Interface substitutions in a nanobody designed against acyl carrier protein

The target was an acyl carrier protein from Bacteroidota: MNNSEKLLNVFSNALGIRKDKVNDQLAYQTFPQWDSISHMVLITELEDAFEIQLNDKDVLQMDTYSNVKSQLQKYNISFD

The starting binder was a 121-residue nanobody: EVQLVESGGGLVQPGGSLRLSCAASGFSISDVRRIGWVRRAPGKGEELVAYIYIGGGRTDYADSVKGRFTISADISKNTAYLQMNSLRVEDTAVYYCAKLVSEGGRIVIHWGQGTLVTVSS

Predicted structure:
Amino acid sequence: MNNSEKLLNVFSNALGIRKDKVNDQLAYQTFPQWDSISHMVLITELEDAFEIQLNDKDVLQMDTYSNVKSQLQKYNISFD
Amino acid sequence: EVQLVESGGGLVQPGGSLRLSCAASGFSISDVRRIGWVRRAPGKGEELVAYIYIGGGRTDYADSVKGRFTISADISKNTAYLQMNSLRVEDTAVYYCAKLVSEGGRIVIHWGQGTLVTVSS
């Protein structure tokens, strides 16, 4: 499973939404299923799926689907 | 049996303080991914208040409570705490202890029963 597919799975599982709803329009606390609780689950799922430990400053920047990808690249996780 | 038991709620005036405890049994809090506090105010949805990653030392707070609330954990007592200072009427809610664990390759949330905090003059 490539990193892009892994990321879709993480969002789908954490937010409880279908993969086809996961796109660049998803934003924290703008999209109803992405609230503070599902955000905590999402961060934890990201750490498990990519085997990393995210720092507070990077997590703070993870407020859209695109920004999550950008922050993960700091951890040597590329999205083709 | 695995349990999270909250205590320390009550009625308090604005500007007051309360300390919530979340006593864990049937597991060690050092083994969970995260432990923290979620609240549900009357007529509102659930809001994350604070959480801590025991092994990594990371803490996070809702913007509405930063500078007023402090989360901590005492591994030897298997207990997490939420120190709530400078309480406001808006902090009135049922506060739930919650833990995140990995089960079957997924992250799941286990909840306590809740403790009521009422801030009113």
């Amino acid at each position: 499973m490539n990193n892009s597919e892994k990321l879709l799975n993480v969002f789908s599982n954490a937010l409880g939404i279908r993969k086809d709803k996961v796109n660049d329009q998803l934003a924290y606390q703008t999209f109803p299923q992405w609230d503070s609780i599902s955000h905590m689950v999402l961060i934890t799922e990201l750490e498990d799926a990519f085997e990393i430990q995210l720092n507070d400053k990077d997590v703070l920047q993870m407020d859209t689907y695109s920004n999550v990808k950008s922050q993960l690249q700091k951890y040597n996780i590329s999205f083709d | 049996e695995v349990q999270l038991v909250e205590s320390g709620g009550g009625l308090v005036q604005p500007g007051g303080s309360l300390r919530l405890s979340c006593a864990a049994s049937g597991f060690s809090i050092s083994d969970v991914r995260r432990i923290g506090w979620v609240r549900r105010a009357p007529g509102k949805g659930e809001e994350l208040v604070a959480y801590i990653y025991i092994g990594g030392g990371r803490t996070d707070y809702a913007d509405s409570v930063k500078g007023r609330f402090t989360i901590s954990a005492d591994i030897s007592k298997n207990t997490a705490y939420l120190q709530m200072n400078s309480l406001r009427v808006e902090d009135t809610a049922v506060y739930y202890c919650a833990k995140l664990v990995s089960e079957g390759g997924r992250i799941v949330i286990h909840w306590g029963q809740g403790t009521l905090v009422t801030v009113s003059s």

Residues were numbered sequentially along each chain, not by an antibody scheme. All structures and binding effects were model predictions, and experiments might show otherwise.

The site was largely helical, with a hydrophobic patch (target Ile37, Met40 and Val41) leading past Thr44 to an acidic stretch (Glu45, Glu47, Asp48 and Asp56). The binder covered the patch with framework residues, Tyr51 of CDR2 and aliphatic side chains of CDR3, while arginines from CDR1 and CDR2 met the acids. Each mutant was compared with its parent, the best design up to that point.

Our calculations indicated that Ile107Leu strongly disfavored complex formation. In CDR3, Ile107 had packed against target Val41, Thr44 and Glu45 and made a backbone hydrogen bond to Glu45. The mutant could not be placed reliably, so its contacts were unknown. Leucine has the same size but branches farther from the backbone, suggesting that shape mattered here.

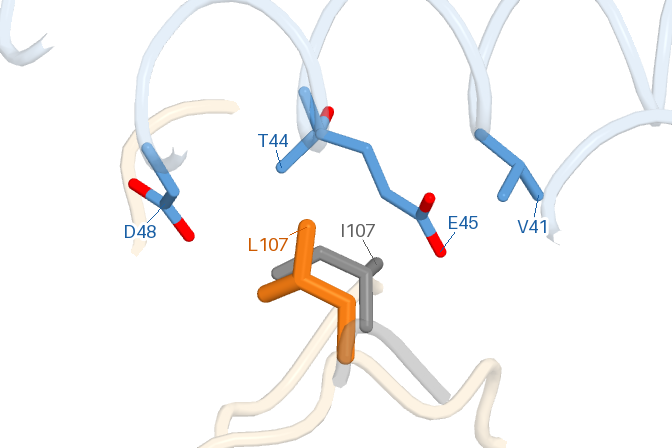
Ile107Leu, with the old side chain gray, the new one orange, and target Val41, Thr44, Glu45 and Asp48 blue. Here and below, any dashes link polar atoms that lie close in one sampled model; only those that persist from model to model count as bonds in the text.

The prediction for Arg33Ile with Tyr51Ile was a large loss of binding. Arg33 of CDR1 had rested on target Thr44 and formed a salt bridge with Asp48, while binder Tyr51 lay against target Met40. Isoleucine offers neither a charge nor a ring, but no dependable structure emerged, and the two effects could not be separated.

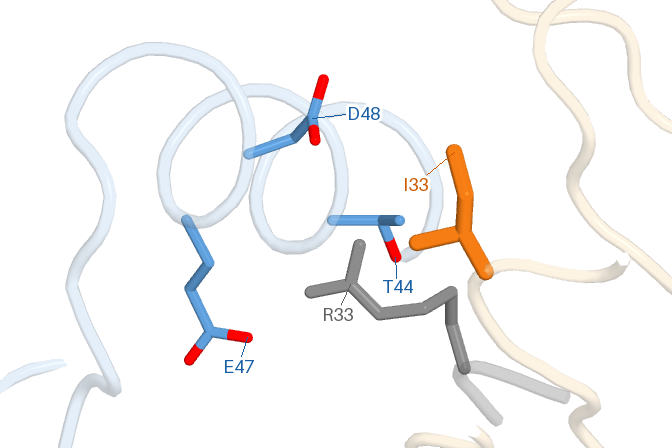
Arg33Ile beside target Thr44, Glu47 and Asp48.

After Tyr51Leu and Ile107Leu, the binder was predicted to hold the target far more loosely than the parent did. The substitutions altered side chains that had covered target Met40 and Val41, respectively, and left the binding geometry uncertain. Because Ile107Leu alone had been so costly, little could be learned about leucine at position 51.

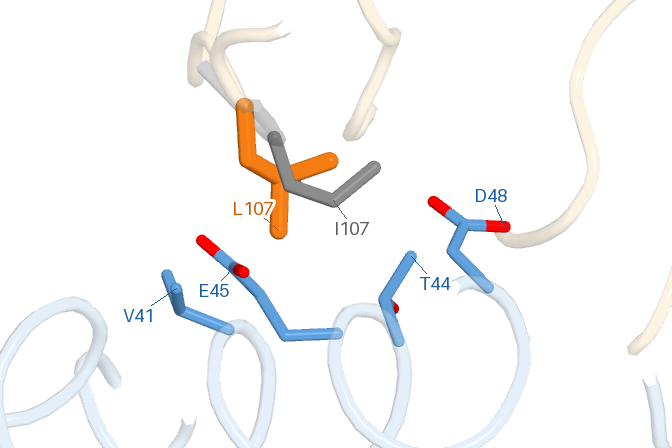
Ile107Leu among target Val41, Thr44, Glu45 and Asp48.

The computed effect of Arg34His with Gly56Ser was a large reduction in binding. Arg34 of CDR1 had made a hydrogen bond to target Thr44 and a salt bridge with Glu47, whereas Gly56 of CDR2 only grazed target Gln53. The new contacts were unresolved. Histidine, shorter and mostly uncharged, would probably replace the salt bridge poorly, although the serine may also have contributed.

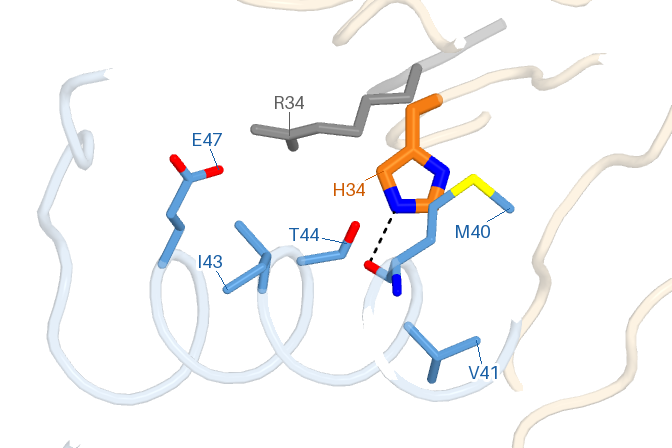
Arg34His with target Met40, Val41, Ile43, Thr44 and Glu47.

Once Ile109His was introduced, the nanobody became a far weaker binder in the model. Ile109 of CDR3 had packed against target Val41. No trustworthy arrangement was found for the mutant, but a polar ring plausibly made a poor partner for this nonpolar surface.

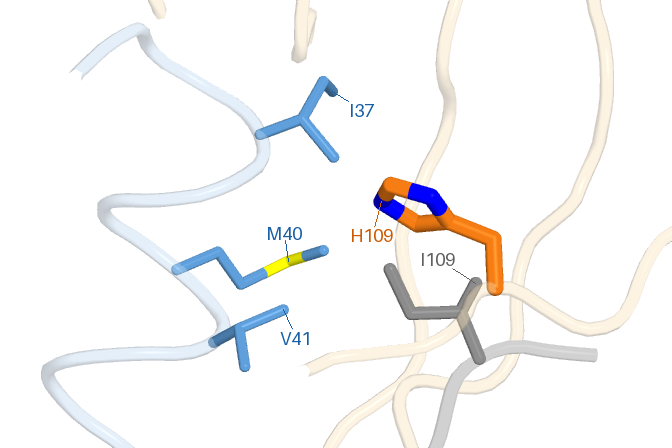
Ile109His laid onto the parent's pose, near target Ile37, Met40 and Val41.

Our calculations indicated that Arg33Gln with Arg58Leu strongly disfavored association. Arg58 of CDR2 had formed salt bridges with target Glu47 and Asp56 and a hydrogen bond to the backbone of target Leu54, while binder Arg33 paired with target Asp48. The mutant had no well-defined position. Removing two positive charges opposite an acidic surface was a likely cause, though neither removal was tested alone.

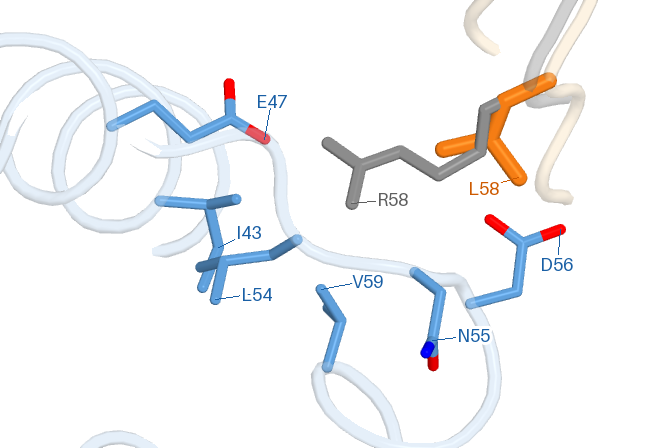
Arg58Leu laid onto the parent's pose, near target Glu47, Leu54 and Asp56.

The prediction for Gly55Pro with Ser102Lys was a gain in binding. Ser102 of CDR3 had scarcely reached target Asp48, whereas the longer, positively charged lysine packed against it and formed a salt bridge. Position 55 in CDR2 made no persistent target contact as either residue, and binder Arg58 lost its salt bridges with target Glu47 and Asp56. The new charge pair was the most visible explanation, although proline might have helped by stiffening its loop. This mutant became the parent.

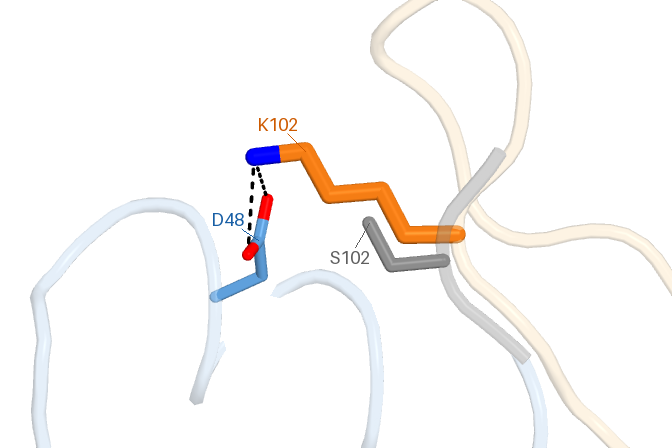
Ser102Lys beside target Asp48.

After Arg106Gly and Ile107Leu, the modelled binder held the target far more loosely than the new parent did. Arg106 of CDR3 had leaned on target Asn13, and its neighbor Ile107 on target Val41, Thr44 and Glu45. The mutant's interface could not be established. The leucine might have sufficed for the loss, leaving the cost of a flexible glycine unknown.

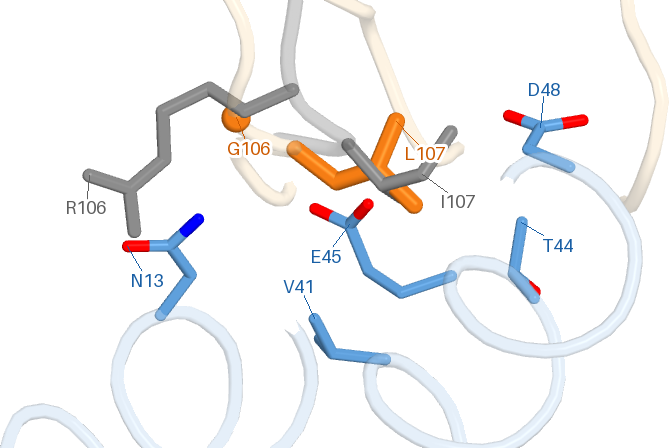
Arg106Gly and Ile107Leu with target Asn13, Val41, Thr44 and Glu45.

The predicted effect of Arg58Gly with Arg106Glu was a reduction in binding. In this parent, Arg58 only brushed target Gln53, Leu54 and Asp56, and binder Arg106 lay against target Asn13. No reliable complex was obtained, but the shift toward negative charge may have been unfavorable near an acidic target, even though neither arginine held a salt bridge.

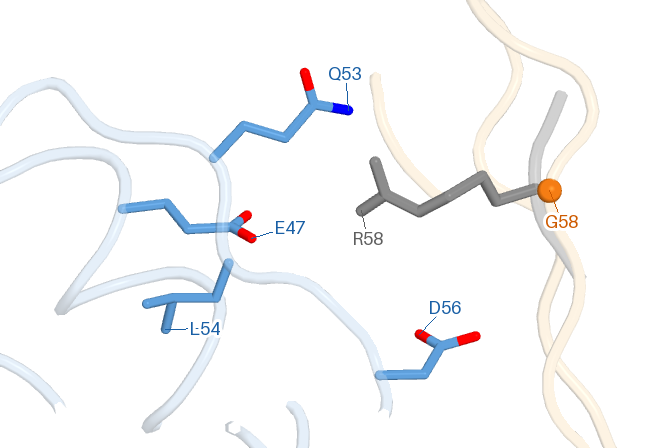
Arg58Gly laid onto the parent's pose, near target Glu47, Gln53, Leu54 and Asp56.

Once Arg106Glu and Ile107Val were introduced, the nanobody was expected to bind far more weakly. Its placement was again uncertain. Valine keeps the branching of isoleucine but is one carbon smaller, and may have packed less fully against target Val41, Thr44 and Glu45. The charge reversal beside target Asn13 could also have contributed.

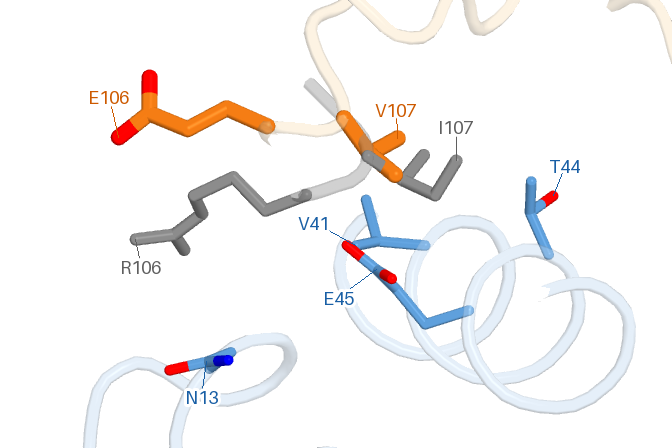
Arg106Glu and Ile107Val with target Asn13, Val41, Thr44 and Glu45.

Our calculations indicated that Lys102Tyr disfavored complex formation. Tyrosine still packed against target Asp48, but the salt bridge was gone. Elsewhere, binder Leu48 replaced binder Glu46 in contact with target Ile37. This single substitution supported the inference that position 102 benefited from charge beyond simple contact.

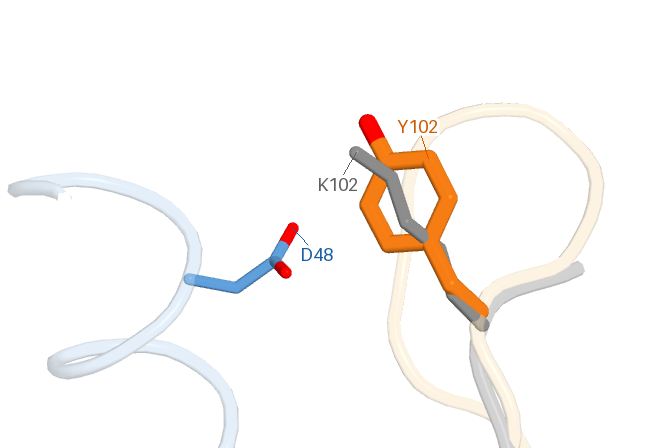
Lys102Tyr beside target Asp48.

The prediction for Arg34Asn with Leu100Tyr was a loss of binding. Leu100 of CDR3 had sat against target Met40, Val41 and Thr44, and binder Arg34 had bonded to target Thr44 and Glu47. Asparagine cannot form a salt bridge, and tyrosine brings bulk and a hydroxyl to a mostly nonpolar spot. Without a credible structure, either explanation remained possible.

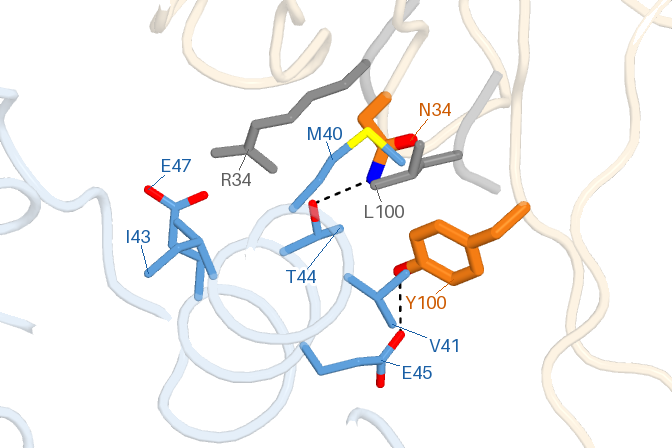
Arg34Asn and Leu100Tyr with target Met40, Val41, Thr44 and Glu47.

After Tyr53Arg, the binder was predicted to hold the target far more tightly than the parent did. Tyr53 of CDR2 had made only glancing contact with target Glu47, whereas arginine formed a salt bridge with it and packed against target Gln53. Binder Arg58 also regained its salt bridge with target Asp56 and touched Asn55. A long cationic side chain apparently suited this acidic edge better than a neutral ring, and the substitution was carried forward.

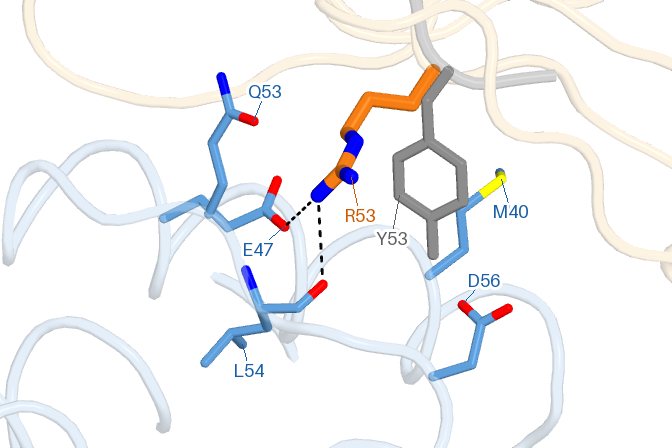
Tyr53Arg with target Met40, Glu47, Gln53, Leu54 and Asp56.

The computed effect of Leu100Phe was roughly neutral. Phenylalanine kept the contacts with target Met40 and Val41 but lost that with Thr44. The position thus seemed to tolerate a nonpolar ring, making bulk alone an unlikely explanation for the earlier mutant containing Leu100Tyr. Leucine was retained.

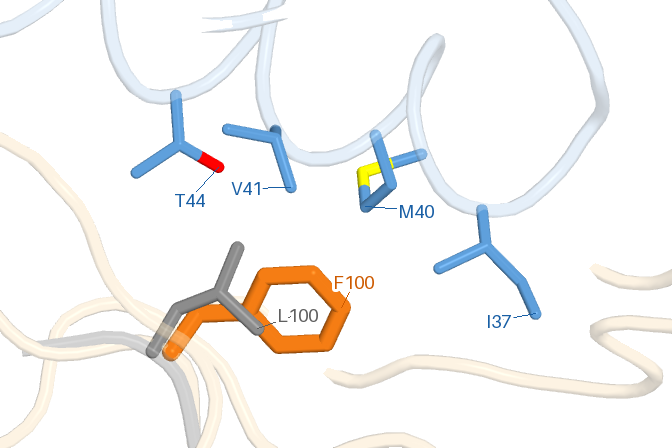
Leu100Phe with target Ile37, Met40, Val41 and Thr44.

Once Arg53Lys was introduced, predicted binding became neither appreciably tighter nor weaker. Lysine preserved the salt bridge with target Glu47 and made a hydrogen bond to target Gln53, while binder Arg58 lost contact with target Asn55. Positive charge therefore appeared to matter more than the group carrying it. The parent kept arginine.

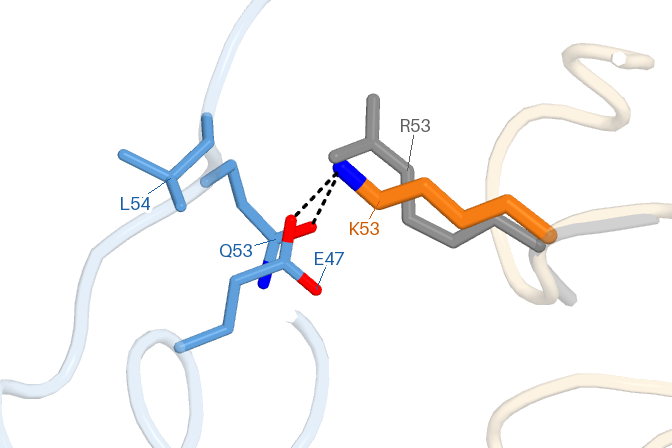
Arg53Lys beside target Glu47, Gln53 and Leu54.

Our calculations indicated that Arg33Lys with Tyr51Glu favored complex formation. Lysine reproduced the packing on target Thr44 and the salt bridge with Asp48, and glutamate lay against target Met40 as tyrosine had. Binder Arg58 shifted its packing from target Asn55 to Asp56. These similar contacts did not explain the gain, and neither substitution could be credited alone. Both were kept.

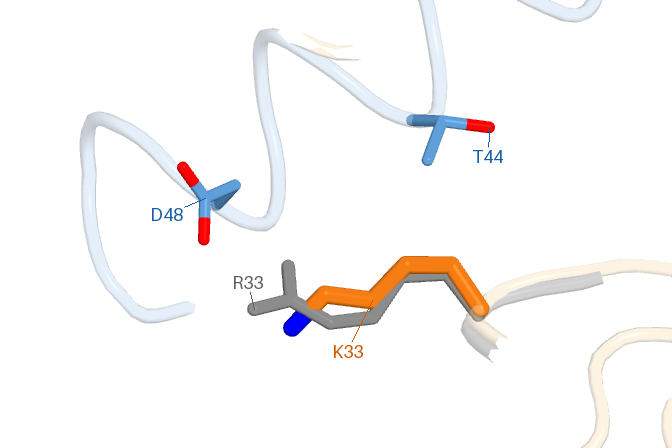
Arg33Lys beside target Thr44 and Asp48.

The best design overall carried Arg33Lys, Tyr51Glu, Tyr53Arg, Gly55Pro and Ser102Lys. It had a confidently modelled interface and was predicted to bind far better than the starting nanobody.

Its sequence was: EVQLVESGGGLVQPGGSLRLSCAASGFSISDVKRIGWVRRAPGKGEELVAEIRIPGGRTDYADSVKGRFTISADISKNTAYLQMNSLRVEDTAVYYCAKLVKEGGRIVIHWGQGTLVTVSS

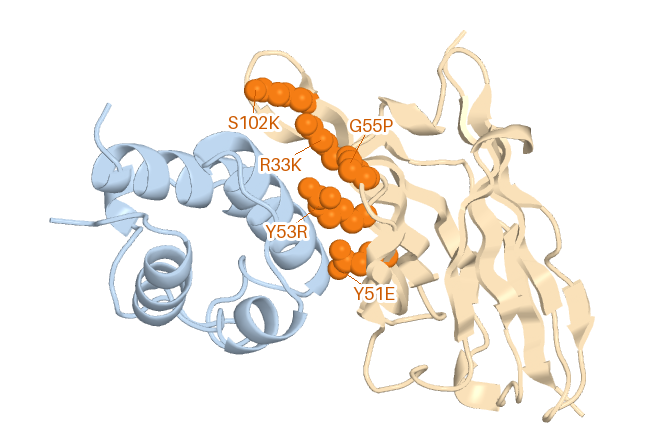
The final complex, with the target pale blue, the binder pale orange and the substituted side chains as orange spheres.

Taken together, the predictions favored a hydrophobic center bordered by positive charge. Binder Leu100, Ile107 and Ile109 covered the target helix around Val41. In the framework, Val38, Glu46 and Trp111 met target Ile37, and binder Leu48 met target Ser36 and Met40. Position 100 accepted leucine or phenylalanine, whereas isoleucine was preferred over leucine at 107 and over histidine at 109. Position 51 did not need a ring, at least as glutamate alongside Lys33.

At the border, the predictions favored long basic side chains: lysine or arginine at binder position 33 and lysine at 102 for target Asp48, arginine at 34 and either residue at 53 for target Glu47, and arginine at 58 for target Glu47 and Asp56. The evidence was clearest at 53 and 102, which were varied singly. Every mutant that removed the charge at 33, 34, 58 or 106 fared worse, though always with a second substitution present. The changes to avoid were therefore those that stripped positive charge from this border or disturbed the isoleucines of CDR3.